# Fitting an antibody to a charged site on an L,D-transpeptidase

This site on an L,D-transpeptidase from Synechococcales posed a problem of mixed chemistry. Arginines lay close to acidic residues and small nonpolar patches, so an antibody had to accommodate both signs of charge while fitting against hydrocarbon surfaces. All structures and binding changes described here came from computation, not experiment.

Target sequence: MSAPDAHASTQTSAGSQLVDTKQGVAVATPASDEAPGGRELVLDRRQRRLLVLENGQEIRRFPVAVGMPGWETPVGRFEVMELRTNPVWQHPANGRLIPPGPANPLGSRWIGFYRDCKGRRGFNGQEHLVVQGCVTAGFHGTPNRASVGQAVSHGCVRLYDEHVQALYNLVQLGTPVTVLP

Starting antibody variable domains: VH: EVQLLESGGGVVQPGGSLRLSCAASGFTFSDVEMNWVRQAPGRGLEWVSAINSVRGLTYYADSVKGRFTISRDNSKNTLYLQMNSLRAEDTAVYYCAKNGDEDDEDYSLSSMAYWGQGTLVTVSS VL: DIVMTQSPLSLPVTPGEPASISCRSSQSLGGEEIHVEADWYLQKPGQSPQLLIYLTENRASGVPDRFSGSGSGTDFTLKISRVEAEDVGVYYCMQNMVIPLTFGQGTRLEIK

Folding the sequences together gives this model.
């Protein structure tokens, strides 16, 4: 199961529950004075690898799934703007809620870093969808271990669930996130 | 086709220096992490150093920190290992290795998918 | 540092029989357990190492399907369903999640 909110037509998490932004502008939380002391995340989409740097030095690395062609994970400089443990996932097409647990496509953690509320349409690999809320992207777990290391999502970044738990403990709101081209 | 060719090995006395080179072709050299891995005669593999594509960060095994310097020249598609203050325990075949990237067919990203033939460094008095 | 410990270190096998090699990761100085993934490399006699398995379970391009990897967390296994003469060599597990990158000691597979 792909993260449906990773593309413009659907939300990857309960992020649709957080739409409180101006249309047509990617919403970023201003940089926080409370950011970790020089800790930042760098996503290398080409190597499908997330680096955790502290004071310019790598302290951890994780294999990741990234957005597939046509649904690339957004490139640029962002910051962690949302943190959730044991998230509820909302299916973008029918609104059904999947509670935390082994069937939840987000796994045990959500770390959001991108939100664009222009109402842009998305593509799910089969059809174009009308998107009424914000498009979001984030780091999250997955019940589908085979997807890690591949470009198969709709823009979100998937980690093994045990890895996203480790990552969650390494970041805070305002942690810089750089997604490389 | 990815190709890696090491050179610059030879015999050197303890305390001496050598510079190894790895000529690379068949991929976008600046976009990938490159590694040096060594193998002492009759022994197993030991990772020595890496230079990544993220801000050109460099990493070293503790056994070589302060003595070895990894670098690359993207205009020449060449990886280097400057080895100073050589010791007998540095005697080994030195391989350069390329991590996989999205341009590779097998998607073996983060893993050393391609290896050169190696170059022998012998440190003896 | 993460230590990768292989077992067995020597593995004589009759052709056509299965083979299994295990690899465990641990912290060299006792710290919190860190879960890694395993790569497996084969070095045939007189050759450079070649990647067999990455991210614990994935075969590299051109690797026969008689090779399989499994495991999670800190325990990893490479299996060969039916050993062939061309499989002779030294097998190394490796982790690339924590700097420094570390290999296991190697398992020498020989035909008996």
């Amino acid at each position: 199961m792909s993260a449906p909110d990773a593309h413009a037509s659907t939300q990857t998490s309960a992020g649709s529950q957080l739409v409180d932004t101006k249309q047509g502008v990617a919403v970023a939380t201003p940089a926080s004075d409370e950011a970790p002391g020089g800790r930042e995340l760098v996503l290398d989409r080409r190597q499908r690898r997330l680096l955790v740097l502290e004071n310019g030095q790598e302290i951890r690395r994780f294999p990741v799934a990234v957005g597939m062609p046509g649904w690339e994970t957004p490139v640029g400089r962002f910051e962690v703007m949302e943190l959730r443990t044991n998230p509820v996932w909302q299916h973008p097409a029918n609104g059904r809620l999947i509670p935390p647990g082994p069937a939840n496509p987000l796994g045990s953690r959500w770390i959001g870093f991108y939100r664009d509320c222009k109402g842009r349409r998305g593509f799910n690999g089969q059809e174009h969808l009308v998107v009424q809320g914000c498009v979001t992207a984030g780091f999250h777990g997955t019940p589908n271990r085979a997807s890690v290391g591949q470009a198969v999502s709709h823009g979100c970044v998937r980690l093994y669930d045990e890895h996203v738990q480790a990552l969650y403990n390494l970041v805070q709101l305002g942690t810089p996130v750089t997604v490389l081209p | 086709e990815v190709q890696l060719l090491e050179s610059g090995g030879g015999v050197v006395q303890p305390g001496g220096s050598l510079r190894l080179s790895c000529a690379a072709s068949g991929f976008t050299f600046s976009d990938v992490e490159m590694n040096w891995v060594r193998q002492a005669p009759g022994r197993g593999l030991e990772w020595v150093s890496a230079i990544n594509s993220v801000r050109g960060l460099t990493y070293y095994a503790d056994s070589v920190k302060g003595r070895f310097t990894i670098s690359r020249d993207n205009s020449k598609n060449t990886l280097y290992l400057q080895m100073n203050s050589l010791r007998a325990e540095d005697t080994a075949v030195y391989y350069c290795a390329k991590n996989g990237d999205e341009d590779d067919e097998d998607y073996s990203l983060s893993s050393m998918a391609y290896w050169g033939q190696g170059t022998l460094v012998t440190v003896s008095s | 540092d993460i230590v990768m410990t292989q077992s067995p270190l020597s593995l004589p096998v009759t052709p056509g029989e299965p083979a299994s090699i295990s690899c465990r990761s641990s912290q060299s100085l006792g710290g919190e357990e860190i879960h890694v993934e395993a790569d497996w490399y084969l070095q045939k006699p007189g050759q450079s190492p070649q990647l067999l398995i990455y991210l614990t379970e994935n075969r590299a391009s051109g690797v026969p399907d008689r090779f399989s990897g499994s495991g999670s967390g800190t325990d990893f296994t490479l299996k060969i369903s039916r050993v062939e003469a061309e499989d002779v060599g030294v097998y190394y597990c490796m982790q690339n999640m924590v700097i420094p990158l570390t290999f296991g000691q190697g398992t020498r597979l020989e035909i008996k």

Residues were numbered sequentially along each chain, not by an antibody numbering scheme. Each mutant was compared with the baseline, the best design up to that point.

## Light-chain Glu37 to Gly

Light-chain Glu37, in CDR-L1, formed a salt bridge with target Arg145 and lay against Tyr160, although it also sat near the like charge of target Glu162. With glycine here, computed binding went down sharply, and no reliable pose emerged. Losing the ion pair and aromatic contact probably outweighed any relief from repulsion.

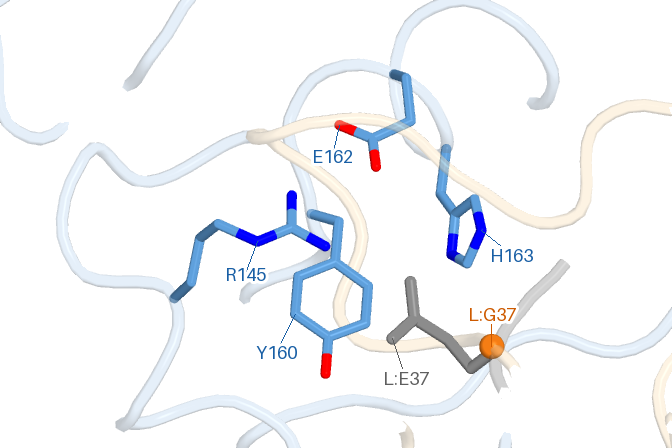
Light-chain Glu37 (gray) to Gly (orange), overlaid on the baseline pose, with target Arg145, Tyr160 and Glu162 in blue. Dashes in these pictures mark polar contacts in a single prediction; the discussion ignores those that don't recur across predictions.

## Heavy-chain Arg55 to Ile

In CDR-H2, heavy-chain Arg55 paired with Glu40 on a target strand. The isoleucine mutant was a much poorer predicted binder, and its placement was uncertain. A branched hydrocarbon offered nothing to a carboxylate, which may explain the loss.

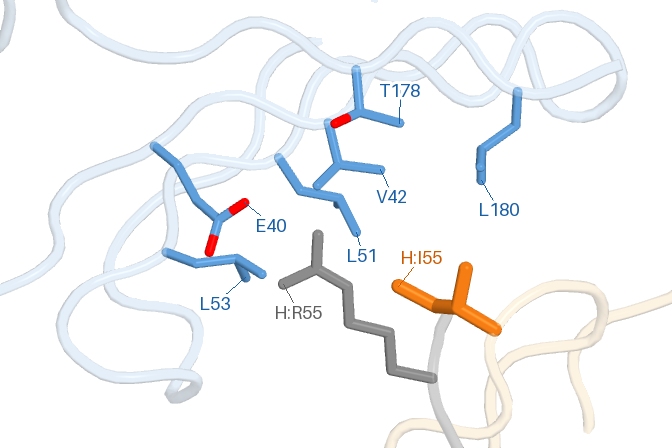
Heavy-chain Arg55 to Ile, near target Glu40, Val42 and Leu53.

## Heavy-chain Val54 to Thr

Heavy-chain Val54, also in CDR-H2, rested on target Val42 and Leu51. Threonine made computed binding go down and left the docking unresolved. It kept nearly the same shape but exchanged a methyl for a hydroxyl, which likely suited this nonpolar patch less well.

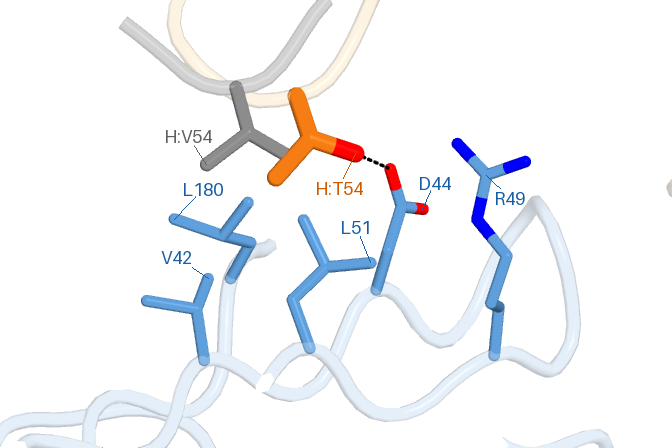
Heavy-chain Val54 to Thr, beside target Val42 and Leu51.

## Light-chain Met97 to Leu

Light-chain Met97, in CDR-L3, touched the ring of target Pro63. Leucine gave a poorer predicted binder with no dependable pose. Both side chains are hydrophobic, so the difference may have been shape: methionine is unbranched and bends more readily around a neighbor.

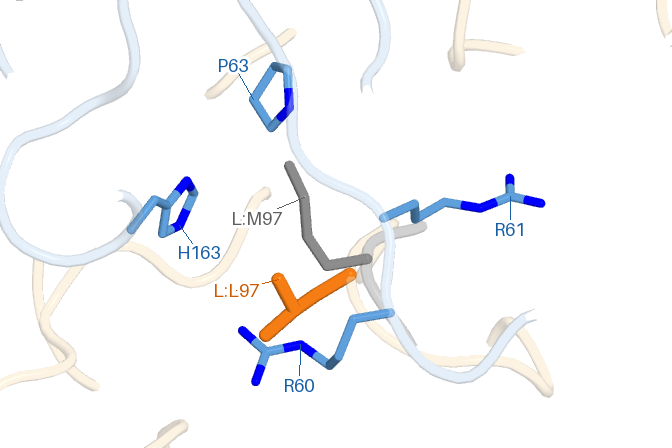
Light-chain Met97 to Leu, overlaid on the baseline pose near target Arg61, Pro63 and His163.

## Heavy-chain Glu33 to Leu

From CDR-H1, heavy-chain Glu33 made salt bridges to both Arg49 and Arg61 of the target. Computed binding went far down with leucine, and the complex could not be modelled with confidence. The mutation presumably deprived two positive charges of their shared partner.

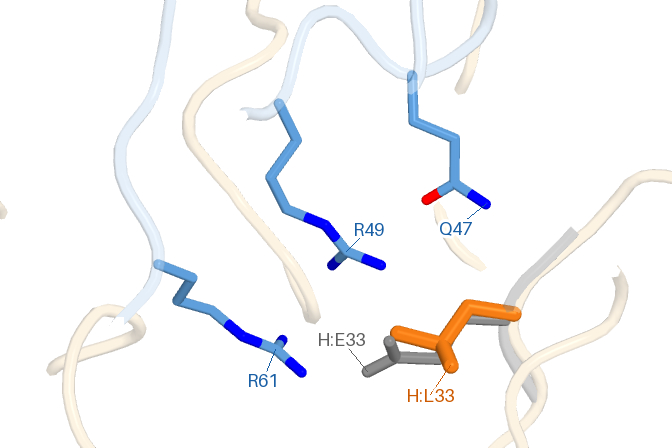
Heavy-chain Glu33 to Leu, overlaid on the baseline pose beside target Arg49 and Arg61.

## Light-chain Leu55 to Val

Light-chain Leu55, in CDR-L2, also leaned on target Pro63. Shortening it to valine produced a far poorer predicted binder, without a trustworthy pose. The contact seemed to need leucine's reach and shape as well as its nonpolar character.

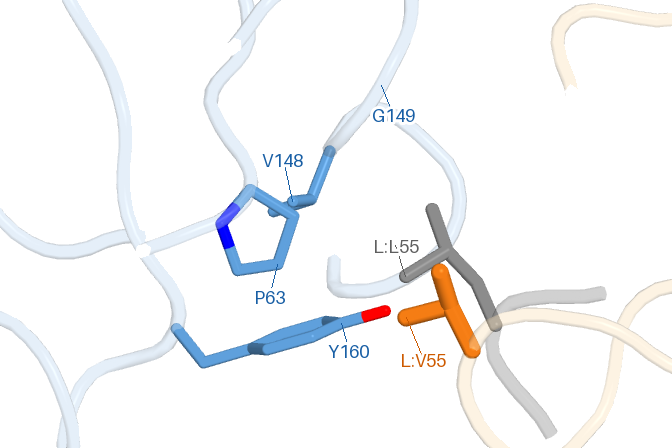
Light-chain Leu55 to Val, near target Pro63, Val148 and Tyr160.

## Heavy-chain Arg55 to Gln

This mutant put glutamine in place of heavy-chain Arg55, the partner of target Glu40. Computed binding went down, though less steeply than with isoleucine, and the pose was again uncertain. Glutamine can donate hydrogen bonds but is shorter and neutral, so both results pointed to a need for a long, positive side chain.

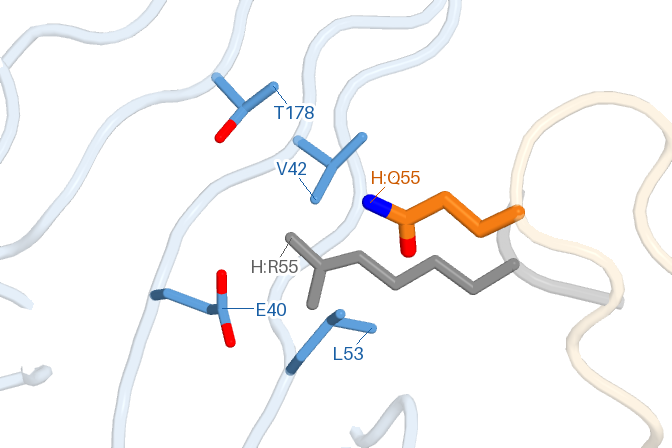
Heavy-chain Arg55 to Gln, near target Glu40 and Val42.

## Heavy-chain Glu33 to Lys and light-chain Glu37 to Val

Heavy-chain Glu33, which bridged target Arg49 and Arg61, became lysine, while light-chain Glu37, which met target Arg145 and Tyr160, became valine. The double mutant was a much poorer predicted binder and had no convincing pose. Lysine would have faced two like charges, and valine could not form an ion pair. Either could have been responsible.

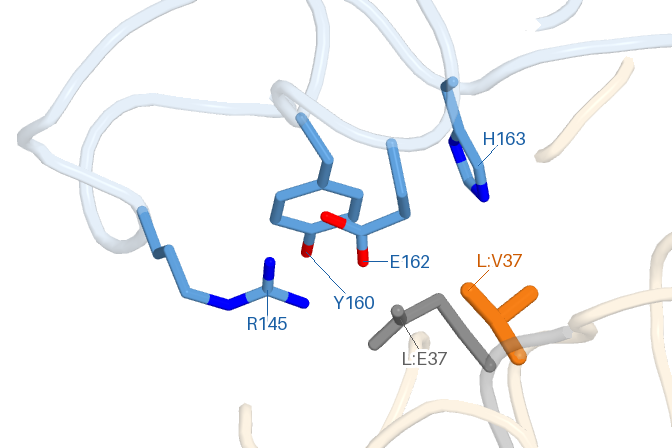
Light-chain Glu37 to Val, overlaid on the baseline pose with target Arg145, Tyr160 and Glu162.

## Light-chain Leu55 to Asp

Here aspartate replaced light-chain Leu55 next to target Pro63. Computed binding went down heavily, and no clear docking was found. A carboxylate is costly to strip of water, and a proline ring probably offered it little in return.

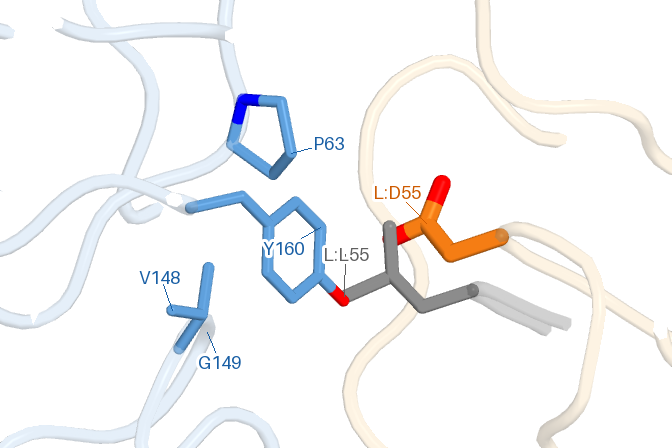
Light-chain Leu55 to Asp, near target Pro63, Val148 and Gly149.

## Heavy-chain Leu57 to Pro

Heavy-chain Leu57, in CDR-H2, made a hydrophobic contact with target Leu53. Proline yielded a far poorer predicted binder whose position remained in doubt. Besides shortening the side chain, it restricted the backbone and may have distorted the loop carrying heavy-chain Val54 and Arg55.

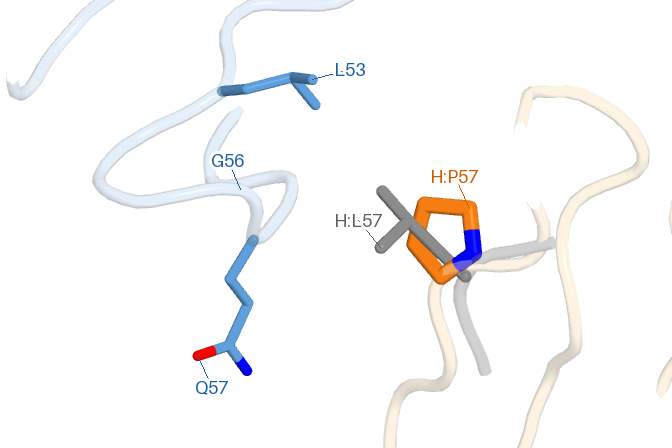
Heavy-chain Leu57 to Pro, near target Leu53 and Gly56.

## Light-chain Asn96 to Asp

Light-chain Asn96, in CDR-L3, only grazed target Arg61. With aspartate, computed binding went up, and this mutant became the baseline. The new carboxylate formed a salt bridge with target Arg49. The mutation likely worked by adding a complementary charge with almost no change in size.

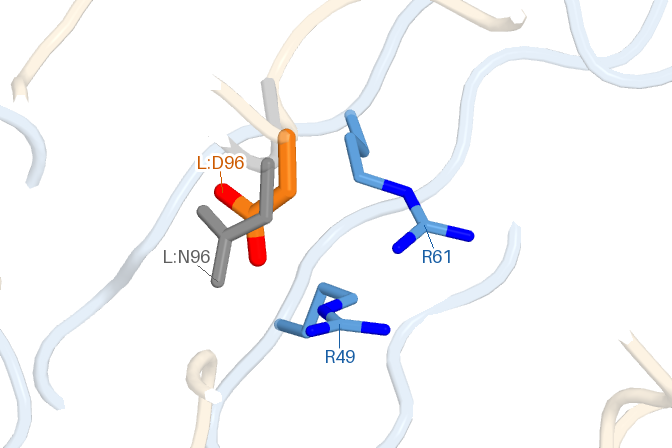
Light-chain Asn96 to Asp, with target Arg49 and Arg61.

## Heavy-chain Asp101 to Glu

Heavy-chain Asp101, in CDR-H3, had only marginal contact with target Arg46 and Gln47. Lengthening it to glutamate made a much poorer predicted binder, with no settled pose. Such faint contacts did not explain so large a loss, though the shorter acid may have helped shape its own loop.

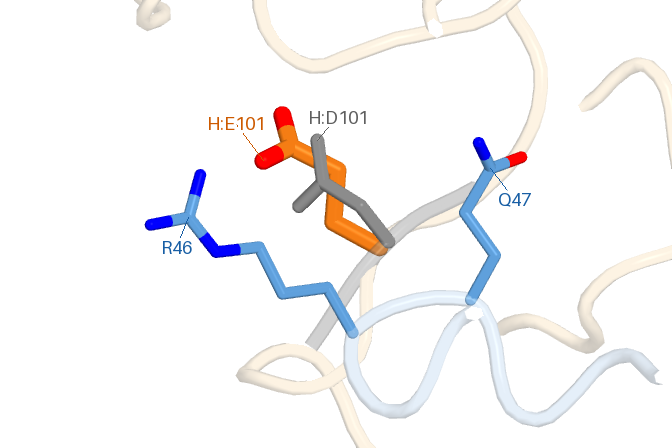
Heavy-chain Asp101 to Glu, near target Arg46 and Gln47.

## Heavy-chain Asp31 to His

In CDR-H1, heavy-chain Asp31 lay against Arg46 on a target helix and formed a salt bridge with it. The histidine mutant was a better predicted binder and became the baseline, retaining light-chain Asp96. Histidine stayed against the arginine but gave up the salt bridge. An imidazole ring can stack with a guanidinium group, but the contacts alone did not account for the gain.

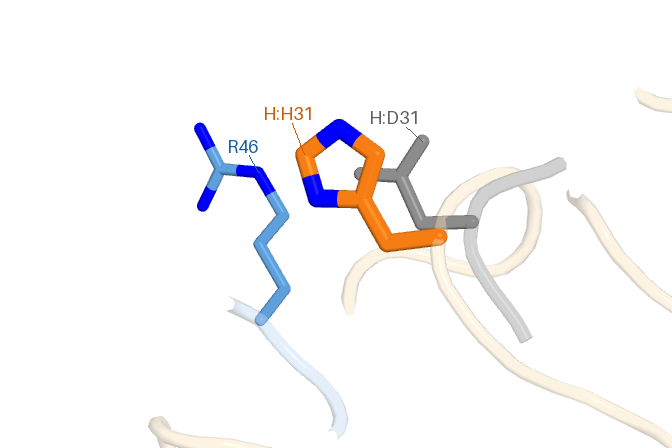
Heavy-chain Asp31 to His, beside target Arg46.

## Light-chain Leu55 to Lys

Lysine was substituted for light-chain Leu55, which still rested on target Pro63. Computed binding went down by a wide margin. The lysine hydrogen-bonded to the backbone of target Val148 but lost the proline contact. Elsewhere, heavy-chain Glu33, Val54 and Glu102 lost contacts with target Gln47, Val42 and Arg46, respectively. Taken with valine and aspartate, this suggested that leucine's fit helped seat the wider interface.

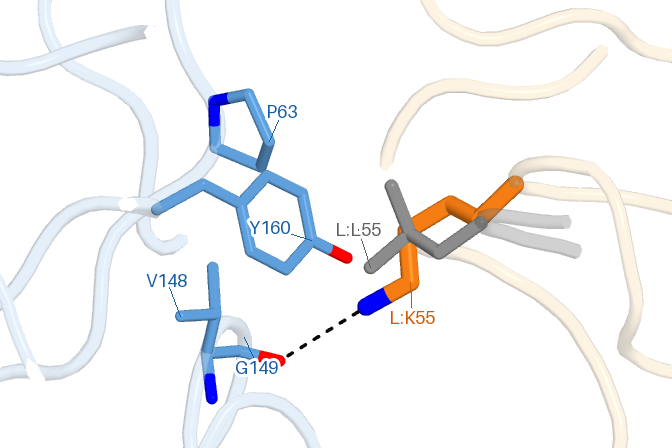
Light-chain Leu55 to Lys, with target Pro63 and Val148.

## Heavy-chain Glu102 to Pro and Asp103 to Glu

Both mutations lay in CDR-H3. Heavy-chain Glu102 had touched target Arg46, shared a backbone hydrogen bond with it and formed a salt bridge with Arg48. Heavy-chain Asp103 had no consistent target contact in this baseline. With proline and glutamate in their places, computed binding went up, and both were kept.

Heavy-chain Pro102 rested on target Arg48, while Glu103 lay along target Arg46 and paired with its charge. Heavy-chain Asp101 also gained a salt bridge to that arginine, and heavy-chain His31 and Asn99 gained hydrogen bonds to target Gln47. In exchange, heavy-chain Glu33 and Ser53 lost their bonds to that glutamine, and heavy-chain Val54 left target Val42. Proline may have stiffened the loop while glutamate added reach, but neither was tested alone.

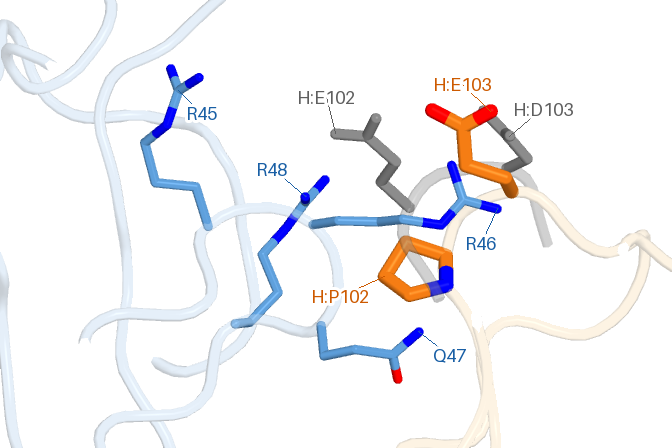
Heavy-chain Glu102 to Pro and Asp103 to Glu, with target Arg46, Gln47 and Arg48.

## The resulting design

The best design carried light-chain Asn96 to Asp together with heavy-chain Asp31 to His, Glu102 to Pro and Asp103 to Glu. It was a far better predicted binder than the starting antibody, and its interface was modelled with confidence.

Final sequences: VH: EVQLLESGGGVVQPGGSLRLSCAASGFTFSHVEMNWVRQAPGRGLEWVSAINSVRGLTYYADSVKGRFTISRDNSKNTLYLQMNSLRAEDTAVYYCAKNGDPEDEDYSLSSMAYWGQGTLVTVSS VL: DIVMTQSPLSLPVTPGEPASISCRSSQSLGGEEIHVEADWYLQKPGQSPQLLIYLTENRASGVPDRFSGSGSGTDFTLKISRVEAEDVGVYYCMQDMVIPLTFGQGTRLEIK

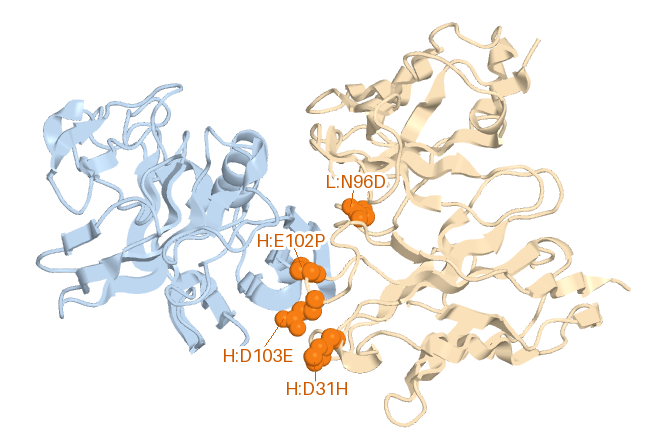
The whole final complex, with the target pale blue, the antibody pale orange and the side chains that differ from the start as orange spheres.

## What this target wanted from a binder

The predictions favored well-placed charges: glutamate at heavy-chain 33 for target Arg49 and Arg61, glutamate at light-chain 37 for target Arg145, and arginine at heavy-chain 55 for target Glu40. Aspartate was preferred to asparagine at light-chain 96, although its salt bridge was not evident in the final model.

Around target Arg46, Gln47 and Arg48, the favored heavy-chain set was His31, Asp101 and the Pro102–Glu103 pair. Geometry appeared to matter as much as charge here, since computed binding went up when one acid became histidine and down when another was lengthened.

The nonpolar contacts favored particular shapes: light-chain Leu55 and Met97 against target Pro63, and heavy-chain Val54 against target Leu51. The predictions argued against neutralizing the charges at heavy-chain 33 and 55 or light-chain 37, placing polar groups on the nonpolar patches, and putting proline at heavy-chain 57. Even swaps between similar hydrophobic side chains lowered computed binding at target Pro63.